The site on this hydrogenase maturation protease from Archaeoglobus mixes oily side chains with acidic and small polar ones. A binder has to cover the hydrophobic surface while leaving the neighboring charges and hydrogen-bonding groups either paired or in water. The starting design is a helical minibinder of 86 residues. All structures and changes in binding described here are computed predictions, and none is confirmed by measurement.

Target sequence: MRKVVVGVGNPHIPEDSFGVKVAEMAKKAGFDALAAFPLDLPEMLEGYDFAIVVDVLLGKKTGEIHLLSVEDLKARKVFTSHSIGVMEAIMLGFEYAEMPEILIVAVEVGEKDDGALEKALSVVMDVIAYEMCRR

Starting design: MELTEKKVKLIIKLVKRYIKAAREQLEEAENSDLSEEELEEIKEQHREFLGELNEYLEEKMKEAGYKEELEELQKEIEEFKEVLEQ

Structure prediction before any mutation:
């Protein structure tokens, strides 16, 4: 079974991207992991059996973590521009390529919240380890 | 067809899908109970992403010789940026 962690963000500004930081941490922990701009997702995901896609979404509780299917992501009303790009890229990928089972790990981002996102990084890593072990 | 040409066609489809979805989200936000400050936050996020998208497109398409396709997408991006200014 081929498994991957994809952190969504801007690879050119990795220190400003939650998903990129997650991808770096996952790679150090021994997972197959990479950072990607949303539009690269079909290419990056093609050929894997299971993928965890880490992204952010707009919300009021900075650092809150949601485990979403692709259908759950489609149903949410509050998006960042990145999550719109992620959703469209994933949906087109299913039309065009052989796509994996996808679990989206979405972290809420709202107003500034010192420390909540850093704590969220640790929890996301635990989720990744648990979900990867189950497959 | 070659893998690079296939990827460019995919990129074109994705950009058009993104812009359509983003315009629809903006229209819904404009017709909702959002404050002017909340609406402006949504617009700023789109402006920031459109800047990133334009850089991505130039990187992927300009050097590969897809200038006409790039200009078409950039025209669509600019049209959406004008909507965001209103």
């Amino acid at each position: 079974m081929r498994k991957v962690v994809v952190g969504v963000g801007n690879p050119h500004i990795p220190e400003d991207s939650f998903g990129v930081k997650v991808a770096e941490m996952a790679k150090k922990a021994g997972f197959d992991a990479l950072a990607a701009f949303p539009l690269d997702l079909p290419e990056m995901l093609e050929g894997y059996d299971f993928a965890i896609v880490v992204d952010v979404l707009l919300g009021k509780k900075t650092g809150e973590i949601h485990l979403l299917s692709v259908e759950d992501l489609k149903a949410r009303k509050v998006f960042t521009s990145h999550s719109i790009g992620v959703m469209e890229a994933i949906m087109l990928g299913f039309e065009y390529a052989e796509m994996p089972e996808i679990l989206i790990v979405a972290v809420e981002v709202g107003e500034k919240d010192d420390g909540a996102l850093e704590k969220a990084l640790s929890v996301v890593m635990d989720v990744i380890a648990y979900e990867m072990c189950r497959r | 067809m070659e893998l690079t040409e296939k990827k460019v066609k995919l990129i074109i489809k994705l950009v058009k899908r993104y812009i359509k979805a983003a315009r629809e989200q903006l229209e819904e936000a404009e017709n909702s109970d959002l404050s002017e400050e909340e609406l402006e936050e949504i617009k700023e996020q789109h402006r920031e992403f459109l800047g990133e998208l334009n850089e991505y497109l130039e990187e992927k398409m300009k050097e590969a010789g897809y200038k006409e396709e790039l200009e078409e997408l950039q025209k669509e991006i600019e049209e959406f940026k004008e909507v965001l200014e209103q």

Binder helix 1 lays L10 and L14 across target L39, A89, L92 and Y96, flanked by salt bridges from K7 to target E43 and from R17 to target E88 and E95. Helix 2 sets F49, E52, L53 and Y56 around target F37, a loop residue. Each design edits the current lead, which at first is the starting design.

## Design 1: L14Q, L53F

The predicted effect of L14Q with L53F on binding is negative. Q14 keeps leucine's contacts with target L39, A89 and L92 and adds a hydrogen bond to the L39 backbone. F53 reaches target L39 as well as F37. Burying a polar amide may cost more than these gains return, though the two edits cannot be separated. Neither is kept.

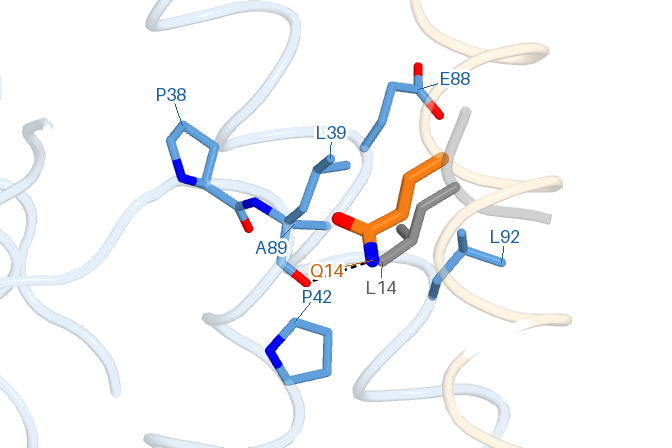
L14Q near target L39, A89 and L92, with the old side chain gray, the new one orange and target residues blue. Dashes in these pictures mark polar contacts in a single prediction; the text follows the consensus of the predictions, so the two can differ.

## Design 2: K7R, Q25H

Should K7R and Q25H be made, recognition of the target is expected to continue about unaltered. R7 keeps the salt bridge to target E43 and also reaches D40 and the L39 backbone. H25, farther along helix 1, rests on target I84 as glutamine does. The extra polar contacts bring no clear gain, and the current lead stays.

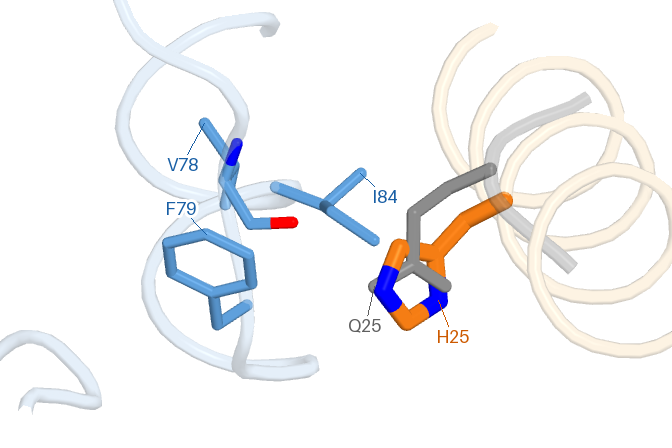
Q25H beside target V78, F79 and I84.

## Design 3: L10G, F49N

The pair L10G and F49N is predicted to underperform the current lead by a wide margin. L10 covers target L92 and Y96, and F49 lies against target F37, P38, S81 and H82. Neither replacement holds a lasting contact. Stripping hydrophobic surface from both helices probably explains the drop, and both edits are discarded.

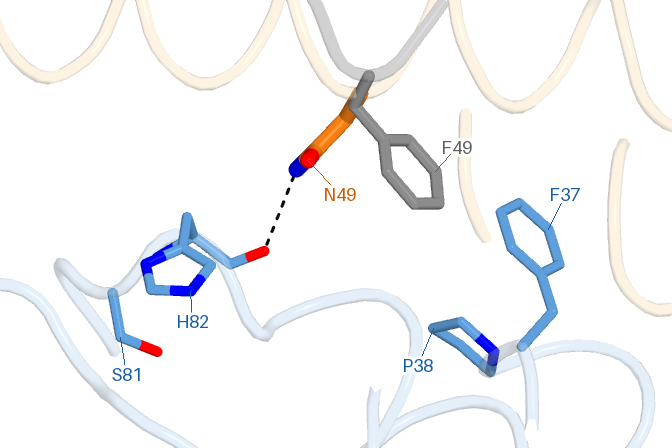
F49N with target F37, P38, S81 and H82.

## Design 4: V15A, K60A

V15A with K60A greatly weakens modelled binding. Binder V15 and K60 only graze target L39 and D40, respectively, and the alanines lose even that. Hydrogen bonds to target S81 and H82 disappear elsewhere, while contacts with target F79 appear. The small local losses do not explain so large a drop. The current lead stands.

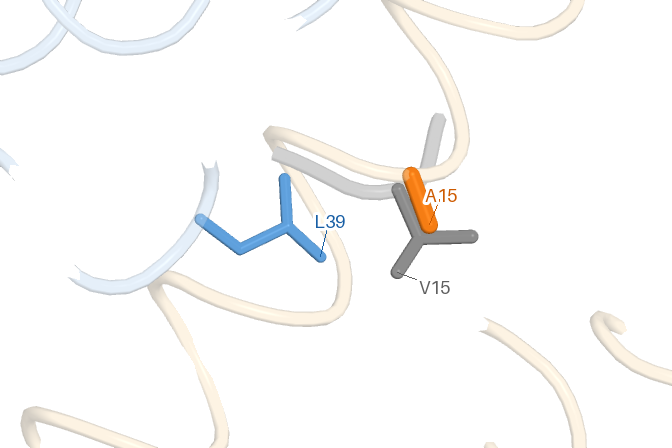
V15A next to target L39.

## Design 5: K7R, R17L

The computed effect of K7R with R17L on binding is about neutral. R7 again adds a salt bridge to target D40. L17 still leans on target E88 but gives up the bridges to E88 and E95 and the contact with L92. Gain and loss may cancel, or both may be small. Neither edit is carried forward.

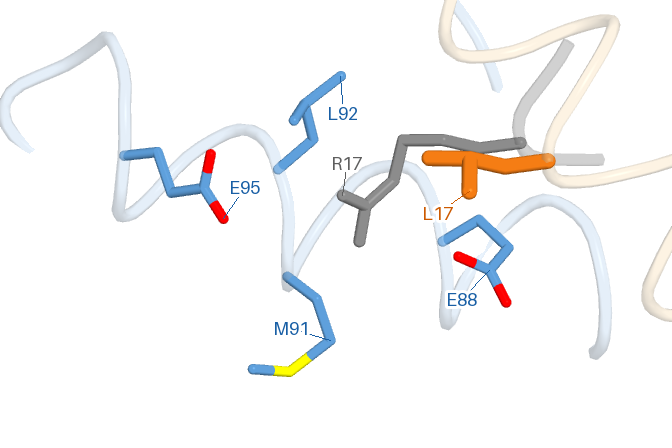
R17L facing target E88, M91, L92 and E95.

## Design 6: E41H, Y56E

With E41H and Y56E, recognition of the target is expected to deteriorate. On helix 2, H41 removes a negative charge near target E111 and meets target L58. E56 keeps target F37 but loses tyrosine's packing on L39 and D40, and replaces its hydrogen bond to D40 with a like charge. That trade plausibly outweighs any relief at position 41. The pair is dropped.

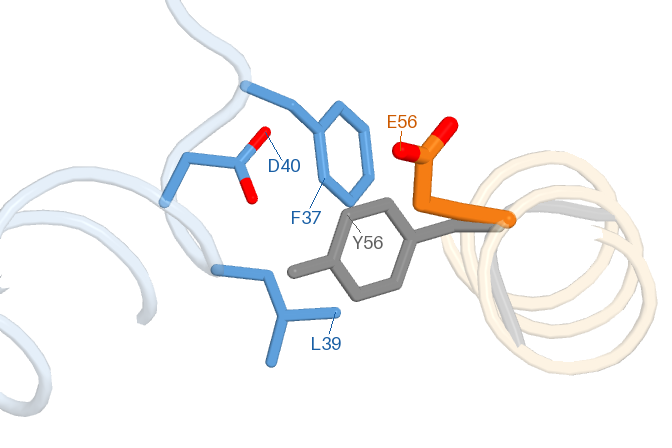
Y56E beside target F37, L39 and D40.

## Design 7: Y56H, K60N

The set Y56H and K60N underperforms the current lead in the prediction. H56 still touches target F37 and hydrogen-bonds to D40, but the smaller ring no longer covers L39. Binder N60 loses lysine's faint contact with target D40. This suggests that a hydrogen bond alone cannot stand in for tyrosine, although K60N may share the cost. Neither edit is kept.

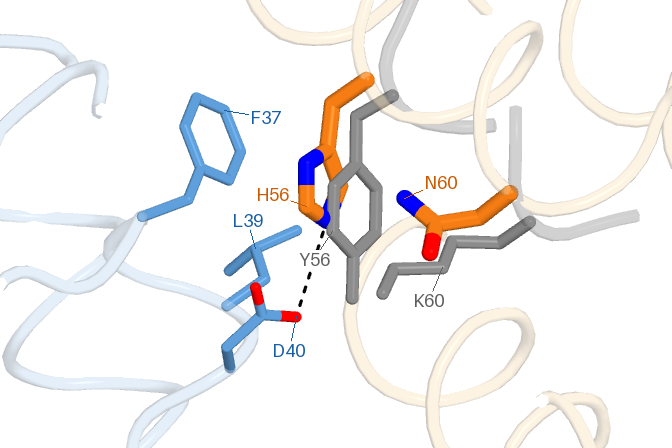
Y56H and K60N with target F37, L39 and D40.

## Design 8: L10Y, Y18F

L10Y with Y18F has little effect on predicted binding. Y10 keeps target L92, exchanges Y96 for P42 and hydrogen-bonds to the L39 backbone. F18, also on helix 1, retains target S81 and I84 and adds G85. Two hydrogen bonds from helix 2 are lost, perhaps offsetting the gains. The current lead is unchanged.

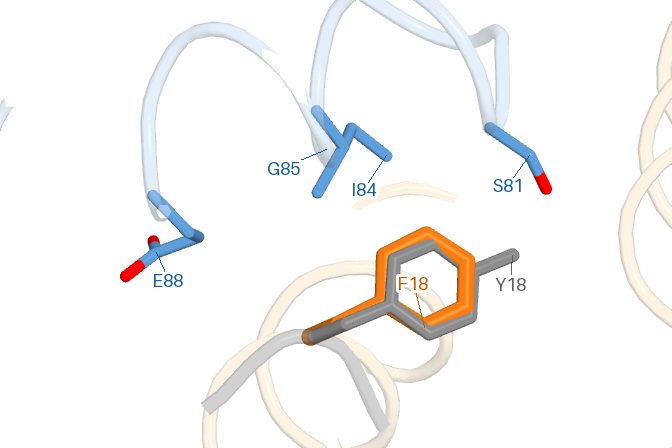
Y18F among target S81, I84, G85 and E88.

## Design 9: L10M, Q25H

The modelled effect of L10M with Q25H on binding is roughly neutral. M10 touches target P42 in place of L92 and Y96, while H25 adds target F79 to the existing I84 contact. Packing seems to be redistributed without net benefit, and the pair is set aside.

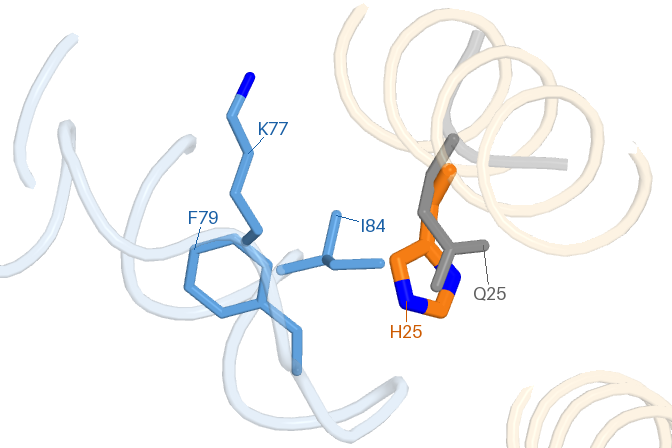
Q25H near target K77, F79 and I84.

## Design 10: R17V, F49T

Should R17V and F49T be made, recognition is predicted to deteriorate sharply. V17 loses both of arginine's salt bridges. T49 touches only target S83, leaving the surface that phenylalanine covers, and the binder shifts on the target. Design 5 tolerates losing the same bridges, so the missing ring is the likelier cause. Both edits are discarded.

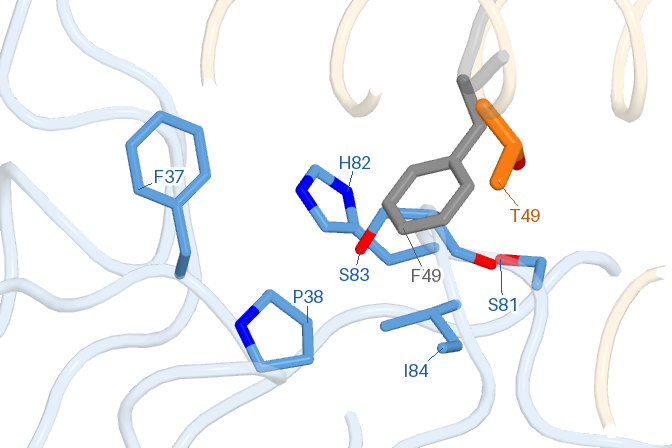
F49T with target F37, P38, S81, H82 and S83.

## Design 11: E52F, Y56F

The pair E52F and Y56F falls far below the current lead in predicted binding. F52 still lies on target N10 and F37, and F56 on target F37, L39 and D40, but their hydrogen bonds to target H82 and D40 are gone. The H82 bond also disappears in design 8 without net harm, which points tentatively to the lost tyrosine hydroxyl or a poorly suited ring at 52. The current lead stays.

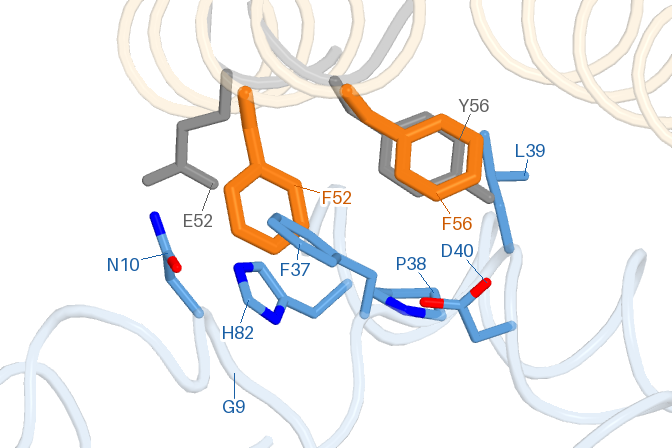
E52F and Y56F around target N10, F37, L39, D40 and H82.

## Design 12: A22S, L53V

A22S with L53V leaves computed binding about the same. S22 on helix 1, like alanine, only brushes target I84, and V53 keeps target F37 while adding L39. Hydrogen bonds to target S81 and H82 are lost elsewhere, suggesting that they are dispensable. Neither edit is adopted.

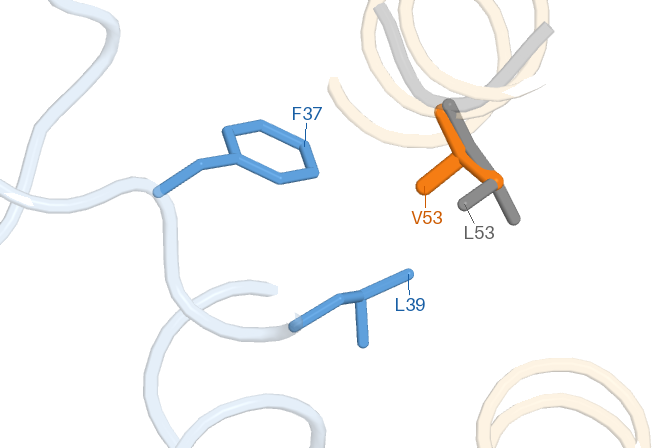
L53V beside target F37 and L39.

## Design 13: L14E, Y56F

The predicted effect of L14E with Y56F on binding is strongly negative. The binder cannot be placed reliably, so its new contacts are unknown. In the earlier arrangement, E14 would bury a charge against target L39, A89 and L92, and F56 would lack the hydroxyl for target D40. Either could contribute, and both are dropped.

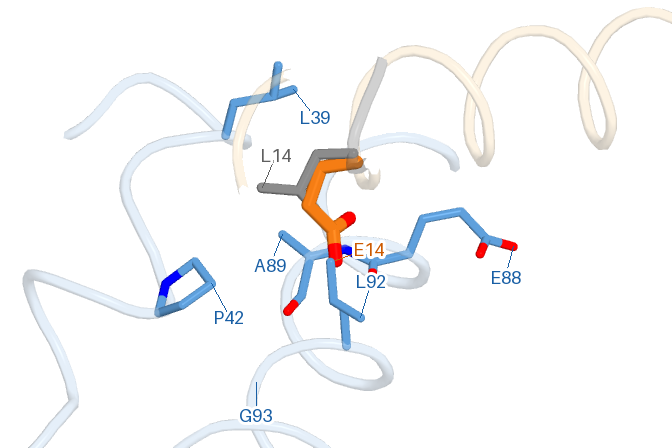
L14E laid onto the earlier design's pose, near target L39, E88, A89 and L92.

## Design 14: K6L, L14V

With K6L and L14V, recognition is expected to deteriorate. L6, early in helix 1, loses lysine's contact with target Y96. V14 keeps target L39, A89 and L92 and adds E88, so its contacts show no obvious fault. Valine is shorter than leucine and less suited to a helix, which may matter here. The current lead stands.

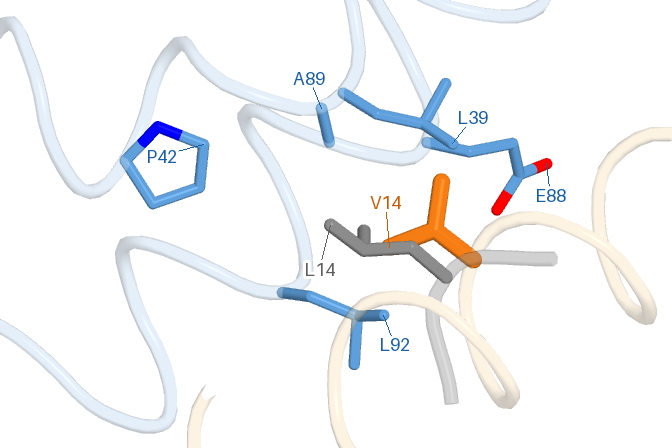
L14V among target L39, E88, A89 and L92.

## Design 15: L14F, E52I

The set L14F and E52I is predicted to outperform the current lead. F14 spans target G85 and E88 as well as L39, A89 and L92. I52 keeps target N10 and F37 without the hydrogen bond to H82. Elsewhere, binder K6 and K13 gain contacts with target Y96, and I11 with target L39, while L10 leaves target L92 and R17 loses its bridge to target E88. Fuller coverage of the hydrophobic patch is a plausible cause, though neither edit is tested alone. Both carry forward in the new current lead.

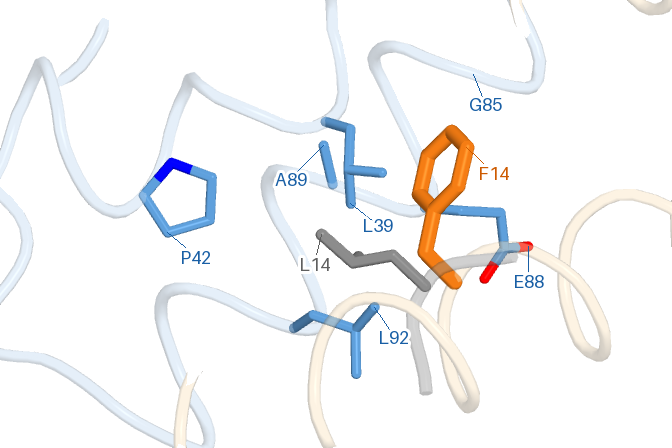
L14F with target L39, G85, E88, A89 and L92.

## Design 16: K7R, L10M

K7R with L10M improves predicted binding. In the current lead, K7 already bridges target D40 and E43; R7 keeps both, lies against E43 and hydrogen-bonds to the target L39 backbone. L10 now touches only target P42, whereas flexible M10 also reaches L92 and Y96. Binder K13 gains a salt bridge to target E95. Both edits appear in earlier neutral pairs, so the benefit may depend on combining them or on the F14 and I52 background. Both are kept.

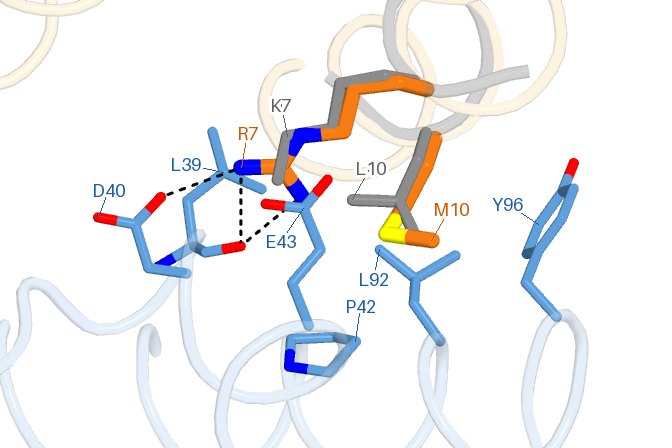
K7R and L10M with target L39, D40, P42, E43, L92 and Y96.

## The final design

Design 16 is the best overall. It carries K7R, L10M, L14F and E52I, is predicted to bind far better than the start, and has a confidently modelled interface.

Final sequence: MELTEKRVKMIIKFVKRYIKAAREQLEEAENSDLSEEELEEIKEQHREFLGILNEYLEEKMKEAGYKEELEELQKEIEEFKEVLEQ

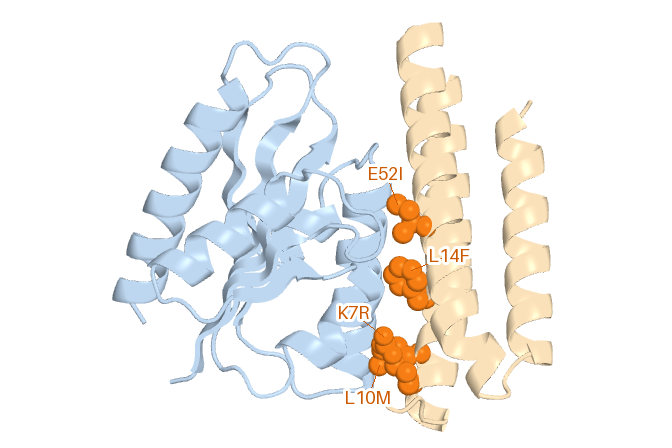
The whole final complex, with the target pale blue, the binder pale orange and the side chains that differ from the start as orange spheres.

## What this target wants

The predictions favor three aromatic anchors on the binder, each inferred from paired edits: F14 over target L39, A89 and L92; F49 against target F37, P38, S81 and H82; and Y56, whose ring covers target F37 and L39 while its hydroxyl meets D40. Around them, they favor a long, flexible hydrophobe at 10, arginine at 7 facing target D40 and E43, and positive side chains near target E95. Isoleucine is accommodated at 52, and positions 17, 18, 22, 25 and 53 each tolerate at least one replacement.

The predictions disfavor polar, charged or smaller side chains at 14, small polar ones at 49, glycine at 10, and every tested replacement of Y56. Trimming binder V15 and K60 together is also best avoided, however slight their contacts appear.